A phenylalanine in a surface loop is the landmark of this site on the ATP-dependent DNA ligase of Paenibacillus. The starting binder, a nanobody, surrounds its ring with nonpolar side chains. No binding has been measured, and all structures and effects described here come from computational prediction.

Target sequence: MKIKNFKTIDAIILGYRTEPQFGLVLGLHFKTVRYKPVGIVEFGFRVDDKRAFLEIAKQIQTRIDKKTYWIEPMLCCQIQYLERTDQHQLRTTIFKGFLFDKDPENCYWTY

Starting nanobody: QVQLQESGGGVVGPGGSLRLACAFSGRTSIIDAAAWFRQTPGEERDFVAAIAIEVGEASYGDFVEGRFTITRDNAKNTVNLQMNFLKPEDTADYYCAAMRDLSPLSNYYYWGQGTQVTVSS

This is the structural model for those sequences.
Amino acid sequence: MKIKNFKTIDAIILGYRTEPQFGLVLGLHFKTVRYKPVGIVEFGFRVDDKRAFLEIAKQIQTRIDKKTYWIEPMLCCQIQYLERTDQHQLRTTIFKGFLFDKDPENCYWTY
Amino acid sequence: QVQLQESGGGVVGPGGSLRLACAFSGRTSIIDAAAWFRQTPGEERDFVAAIAIEVGEASYGDFVEGRFTITRDNAKNTVNLQMNFLKPEDTADYYCAAMRDLSPLSNYYYWGQGTQVTVSS
């Protein structure tokens, strides 16, 4: 039996959604592709996290579609997740905090 | 396709304990994780705790400071929140949520109706 524990990774914030609930679109760098979406995180946010993020995000939005407000990928966050899929998704994601000092260039899909 | 029902809320004094329960019904086998959130009037929902349903691994908001414990009973399709050493600032509506992972940009979430916890001095 494989034991599954929450693991952590530092991810790039590519965008956010506010409906039906607040969530962040997460990105990572792969060997041949950069800023690839790998999940959305909707659990783990404190009210203060959302407010602080939205103050920054409105300053760096690049485009908006019906569901996603895309931003300049300048911000990182620490994410807990249960497992990774063969389609390069982070499953069962939980937000653990912003990483304001983390360089987005250093957020890689690592094993 | 999944329904959630919270129970166990009530009124307690400071330092008291309550045990909240969240009962899942419907297509419960599709749920990957469950969580508790809390909300006070005029505020958005605030994260309390989450649990991965299959393995029982838990994660907590930092304000919990070891006072709450989230557990699951897969045989009964329930997730529980044991709340100890309650403080007046813990007064809120507590909501159960469930999550189904689908793809990087496609998750489903299910919410209960909430149960009130009041910690009165």

Residues are numbered sequentially along each chain, not by an antibody scheme. The landmark is target Phe43, and nearby the nanobody's acidic residues pair with target Arg46, Lys50, Arg51 and Arg91. Each design changes the parent, meaning the best nanobody so far, and is compared with it.

## Design 1: p.Pro104Ser

If the binder undergoes p.Pro104Ser, its complex with the target is predicted to form less readily. In the parent, Pro104 of CDR3 rests against target Gln89 and makes a backbone hydrogen bond with target Ile40. Serine keeps no stable contact, and the nanobody docks differently. Proline's ring may both shape the loop and supply a compact nonpolar surface. The parent is kept.

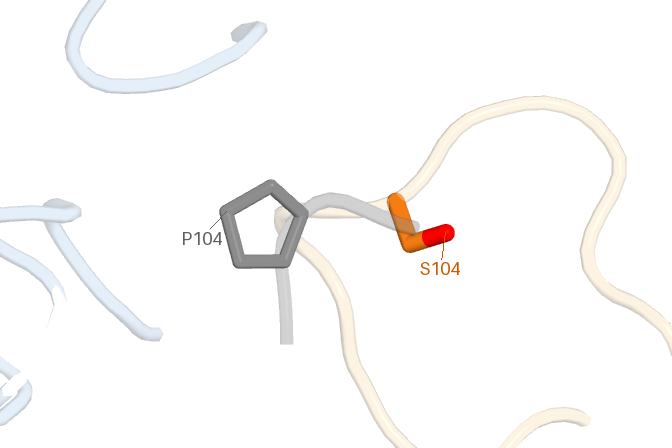
The p.Pro104Ser site, with the old binder overlaid on the new pose, has the old side chain in gray and the new in orange; target residues, blue in these close-ups, are too distant to appear. In every panel, a dashed line is a polar contact in that particular model; the text follows the consensus of the predictions, so the two can differ.

## Design 2: p.Val55Glu

The predicted effect of p.Val55Glu on binding is strongly negative. Val55 of CDR2 lies against target Lys4, but with glutamate the complex has no reliable placement. Although glutamate could in principle pair with lysine, this position may favor nonpolar contact with the lysine's hydrocarbon stem. Valine stays.

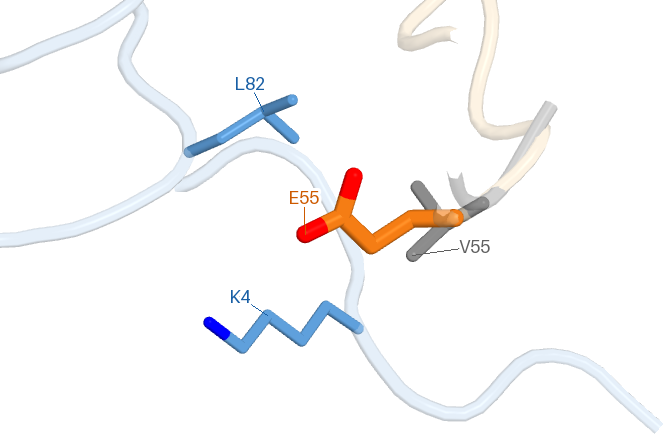
The p.Val55Glu site is shown with target Lys4 and Leu82.

## Design 3: p.Glu57His/p.Ser59Glu

For p.Glu57His/p.Ser59Glu, both in CDR2, the prediction is weakened binding. The parent's Glu57 touches target Asn5 and Phe6, while its Ser59 hydrogen-bonds to target Gln80 and Lys96 and touches Ile94. The pose now shifts. His57 meets target Ile94, and Glu59 reaches the target's Phe43 to Phe45 loop and forms a salt bridge with Lys50. These new contacts apparently do not repay the loss of the original arrangement, and neither change is kept.

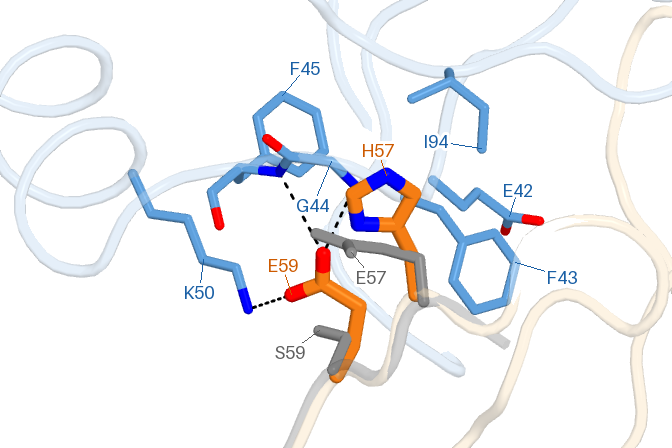
The p.Glu57His/p.Ser59Glu sites, with the old binder overlaid on the new pose, appear with target Glu42 to Phe45, Lys50 and Ile94.

## Design 4: p.Asp101Glu

Upon p.Asp101Glu, the modelled complex forms more readily. Both acids at this CDR3 position lie against target Arg91, form a salt bridge with it, and hydrogen-bond to the side chain and backbone of target Thr92. Glutamate's extra methylene may let it do so with less strain.

Elsewhere, binder Ala50 meets target Phe43, and binder Glu57 bonds to the backbone of target Phe6. Binder Ala52, Val55 and Ala97 lose contact with target Phe6, Lys4 and Phe43, respectively. This design becomes the parent.

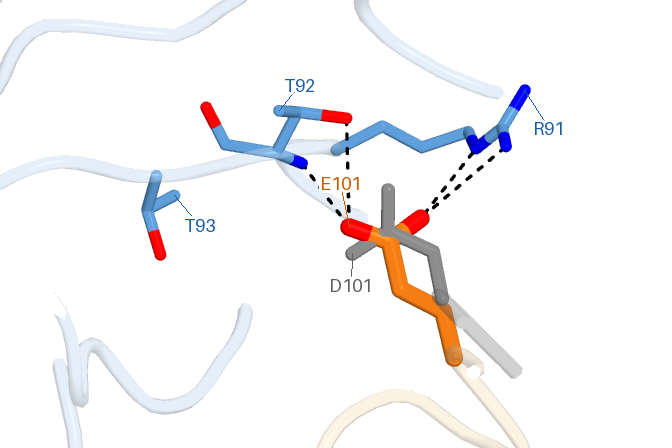
The p.Asp101Glu site is shown with target Arg91, Thr92 and Thr93.

## Design 5: p.Pro104Leu/p.Tyr109Phe

With p.Pro104Leu/p.Tyr109Phe in CDR3, the complex is expected to form less readily. The pose changes, and position 104 trades target Gln89 for Gly39. The parent's Tyr109 hydrogen-bonds to target Glu42 and leans on Glu42 and Phe43, whereas Phe109 here has no lasting partner. Losing the proline may again disturb the loop, but the two changes cannot be separated in this design. Both are dropped.

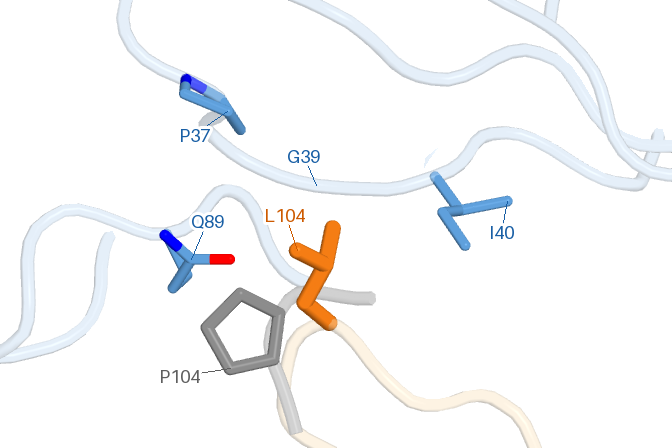
The p.Pro104Leu site is shown with target Pro37, Gly39, Ile40 and Gln89.

## Design 6: p.Ala52Thr/p.Tyr109Phe

The computed effect of p.Ala52Thr/p.Tyr109Phe on binding is strongly negative. In CDR2, Ala52 touches target Leu82, while threonine contacts target Thr92 instead. Phe109 cannot hydrogen-bond to target Glu42 but lies against Gln21, Glu42 and Phe43.

Binder Phe47 and Glu57 lose their bonds to the backbones of target Phe45 and Phe6, and binder Ser59 leaves Phe6. Such scattered losses suggest that the nanobody sits less snugly. The parent stands.

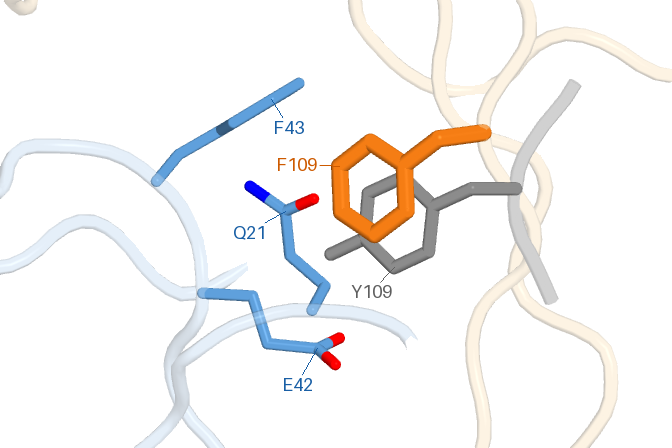
The p.Tyr109Phe site is shown with target Gln21, Glu42 and Phe43.

## Design 7: p.Arg100Val/p.Tyr109Phe

For p.Arg100Val/p.Tyr109Phe, the prediction is improved binding. Neither arginine nor valine at CDR3 position 100 contacts the target consistently. Phe109 again gives up the hydrogen bond while lying against target Gln21, Glu42 and Phe43, and binder Val55 regains target Lys4.

The tyrosine hydroxyl thus appears dispensable. Removing a positive charge may also help near such a basic site, although neither change can take the credit alone. Both enter the parent.

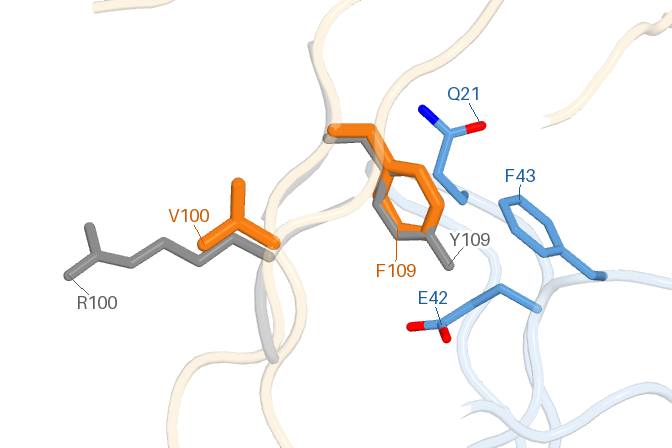
The p.Arg100Val/p.Tyr109Phe sites are shown with target Gln21, Glu42 and Phe43.

## Design 8: p.Ala33Gln/p.Glu101Asp

Upon p.Ala33Gln/p.Glu101Asp, the modelled complex forms much less readily. Ala33 of CDR1 only grazes target Phe43 and Thr92. Glutamine presses on both and bonds to the backbone of target Thr93, while binder Asp32 also gains Thr92. However, Asp101 retains only its salt bridge with target Arg91, and binder Arg45 and Phe47 lose hydrogen bonds to target Lys50 and Phe45.

Aspartate reached target Thr92 in the starting nanobody, so shortening alone seems an incomplete explanation. The bulkier glutamine may push the surfaces apart. Neither change is retained.

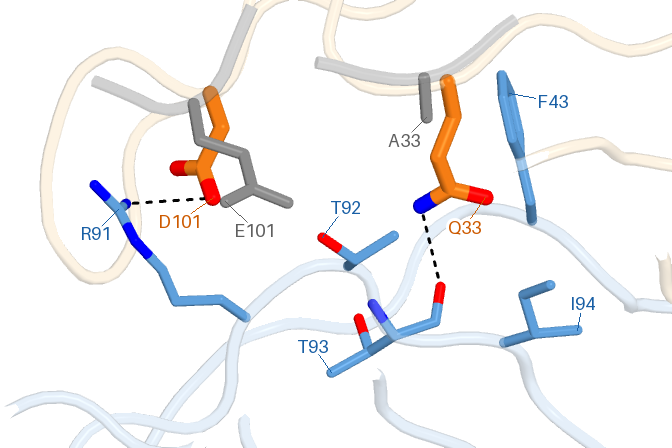
The p.Ala33Gln/p.Glu101Asp sites are shown with target Phe43 and Arg91 to Ile94.

## Design 9: p.Glu57Leu/p.Leu105Gln

If the binder undergoes p.Glu57Leu/p.Leu105Gln, the complex is predicted to form far less readily. In an altered pose, position 57 leaves target Asn5 and Phe6 for Ile94. The parent's Leu105, in CDR3, covers target Gly39 and bonds through its backbone to target Arg17, which glutamine merely brushes. Exchanging polar and nonpolar character at these two positions may unseat both loops. The parent is kept.

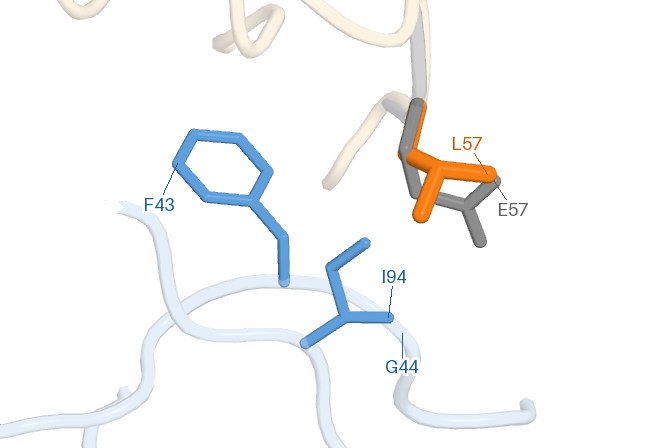
The p.Glu57Leu site, with the old binder overlaid on the new pose, appears with target Phe43, Gly44 and Ile94.

## Design 10: p.Ala52Thr

The predicted effect of p.Ala52Thr alone is a large loss of binding. Position 52 again moves from target Leu82 to Thr92. Binder Met99 also gains Thr92, but binder Arg45 loses its bond to target Lys50, and binder Phe47 loses both its contact with target Phe43 and its backbone bond with Phe45.

Threonine is sufficient for a large penalty and probably explains design 6 as well. Its branched, polar side chain seems to fit poorly here, so alanine stays.

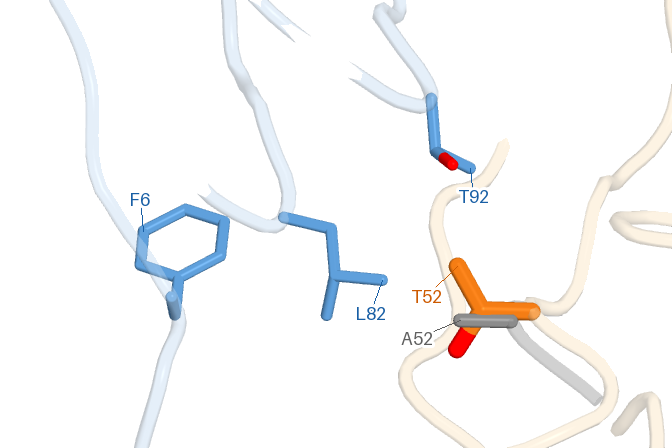
The p.Ala52Thr site is shown with target Phe6, Leu82 and Thr92.

## Design 11: p.Pro104Leu

For p.Pro104Leu alone, the prediction is greatly weakened binding. Leucine keeps target Gln89 and adds Val38. Yet binder Glu101 no longer rests on target Arg91, and target Arg46 loses its salt bridge with binder Asp46 and its contact with binder Phe63. Since both polar serine and nonpolar leucine fare poorly, proline's restraint of the backbone is probably what matters. Proline is retained.

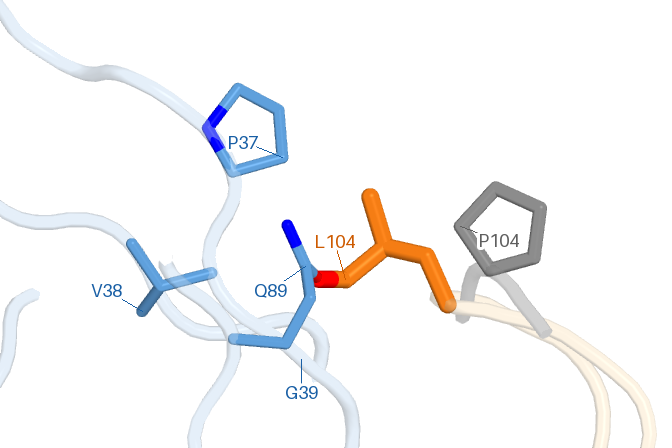
The p.Pro104Leu site is shown with target Pro37, Val38, Gly39 and Gln89.

## Design 12: p.Thr28Ile

Upon p.Thr28Ile, the modelled complex forms about as readily. Neither side chain at this CDR1 position makes a persistent target contact, so the added hydrophobic surface presumably has nothing to pack against. The parent keeps threonine.

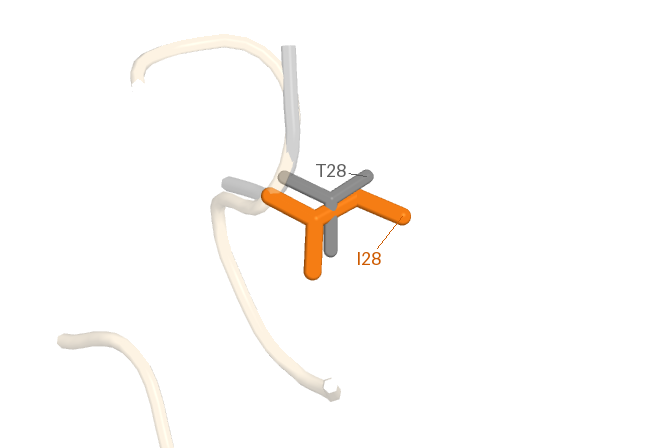
The p.Thr28Ile site is shown, with no target residue near enough to draw.

## Design 13: p.Val55Leu/p.Met99Leu

With p.Val55Leu/p.Met99Leu, the complex is expected to form much less readily. Position 55 still touches target Lys4 and Leu82, and position 99, in CDR3, still touches target Phe43. Hydrogen bonds are lost elsewhere, from binder Arg45 to target Lys50 and from binder Glu101 to target Thr92. Leucine is larger than valine and less adaptable than unbranched methionine, so either change could disturb the fit. Both are discarded.

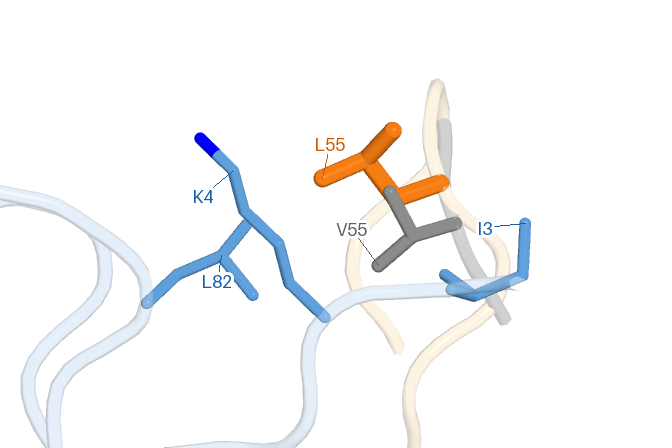
The p.Val55Leu site is shown with target Ile3, Lys4 and Leu82.

## Design 14: p.Val55Thr/p.Glu101Asp

The computed effect of p.Val55Thr/p.Glu101Asp on binding is strongly negative. No dependable pose emerges, so the new contacts cannot be read. Threonine puts a hydroxyl where valine met target Lys4 and Leu82, and aspartate reverses the favorable change beside target Arg91 and Thr92. Either could contribute, and the parent stands.

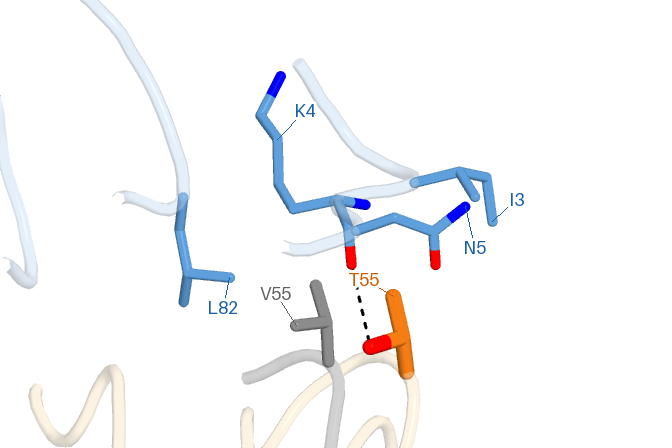
The p.Val55Thr site is shown with target Ile3, Lys4, Asn5 and Leu82.

## Design 15: p.Val55Ala/p.Tyr108Gln

For p.Val55Ala/p.Tyr108Gln, the prediction is improved binding. Alanine releases target Lys4 but keeps Leu82, which binder Glu57 now also touches. Position 108, in CDR3, has no steady partner before or after. A small nonpolar residue at 55 may let CDR2 settle closer, consistent with the poorer designs carrying glutamate, leucine or threonine there. An indirect contribution from Gln108 remains possible, and both changes enter the parent.

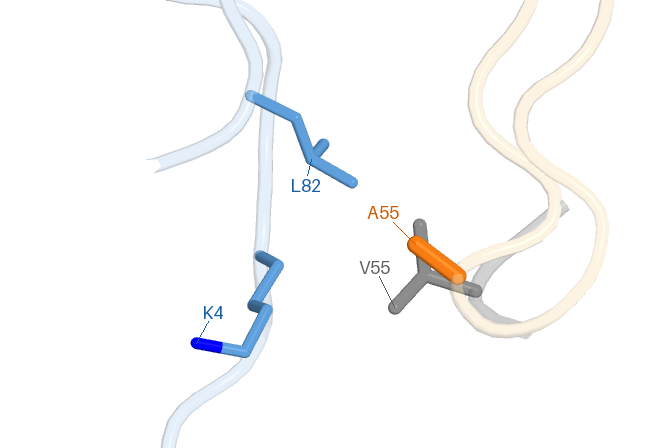
The p.Val55Ala site is shown with target Lys4 and Leu82.

## Design 16: p.Ser103Ala/p.Phe109Val

Upon p.Ser103Ala/p.Phe109Val, the modelled complex forms about as readily. Position 103 of CDR3 has no stable contact with either side chain. Val109 keeps target Gln21 and Phe43 but loses Glu42. Binder Ala97 replaces Ala50 against target Phe43, while binder Arg45 and Glu57 lose target Lys50 and Leu82, respectively. An aromatic ring at 109 therefore seems unnecessary in this setting. The parent is kept.

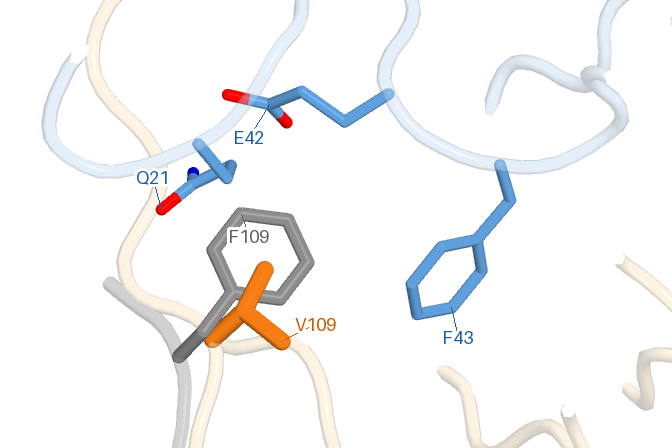
The p.Phe109Val site is shown with target Gln21, Glu42 and Phe43.

## What the predictions favor

The best nanobody is design 15, which carries p.Val55Ala/p.Arg100Val/p.Asp101Glu/p.Tyr108Gln/p.Tyr109Phe. It is predicted to bind far better than the starting nanobody, and its interface is modelled with confidence.

Final nanobody: QVQLQESGGGVVGPGGSLRLACAFSGRTSIIDAAAWFRQTPGEERDFVAAIAIEAGEASYGDFVEGRFTITRDNAKNTVNLQMNFLKPEDTADYYCAAMVELSPLSNQFYWGQGTQVTVSS

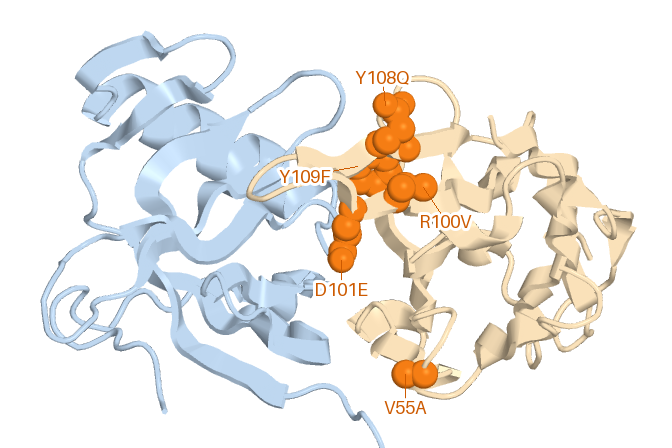
The final complex has the target in pale blue, the binder in pale orange, and side chains that differ from the start as orange spheres.

The predictions favor a nonpolar pocket around target Phe43, lined by binder Ala35, Phe37, Phe47, Ala50, Met99 and Phe109. The backbone bond between binder Phe47 and target Phe45 also appears important, since it disappears in several of the poorest designs.

Around this core, acids suit the target's basic residues. Binder Asp46 and Asp62 pair with target Arg46, Glu44 with target Lys50, and Glu43 with target Arg51, although these positions are not varied here. Binder Asp32 and Glu101 engage target Arg91, and glutamate at 101 is the only improvement traced to a single change.

In the binder's loops, the predictions favor alanine at 52 and a small nonpolar residue at 55, facing target Leu82. They also favor proline at 104 and, on the evidence of paired changes, keeping Glu57, Ser59 and Leu105. They disfavor replacing the proline, adding charge at 55, and probably adding bulk at 33, 52 or 55, where a local contact can come at the cost of hydrogen bonds across the interface.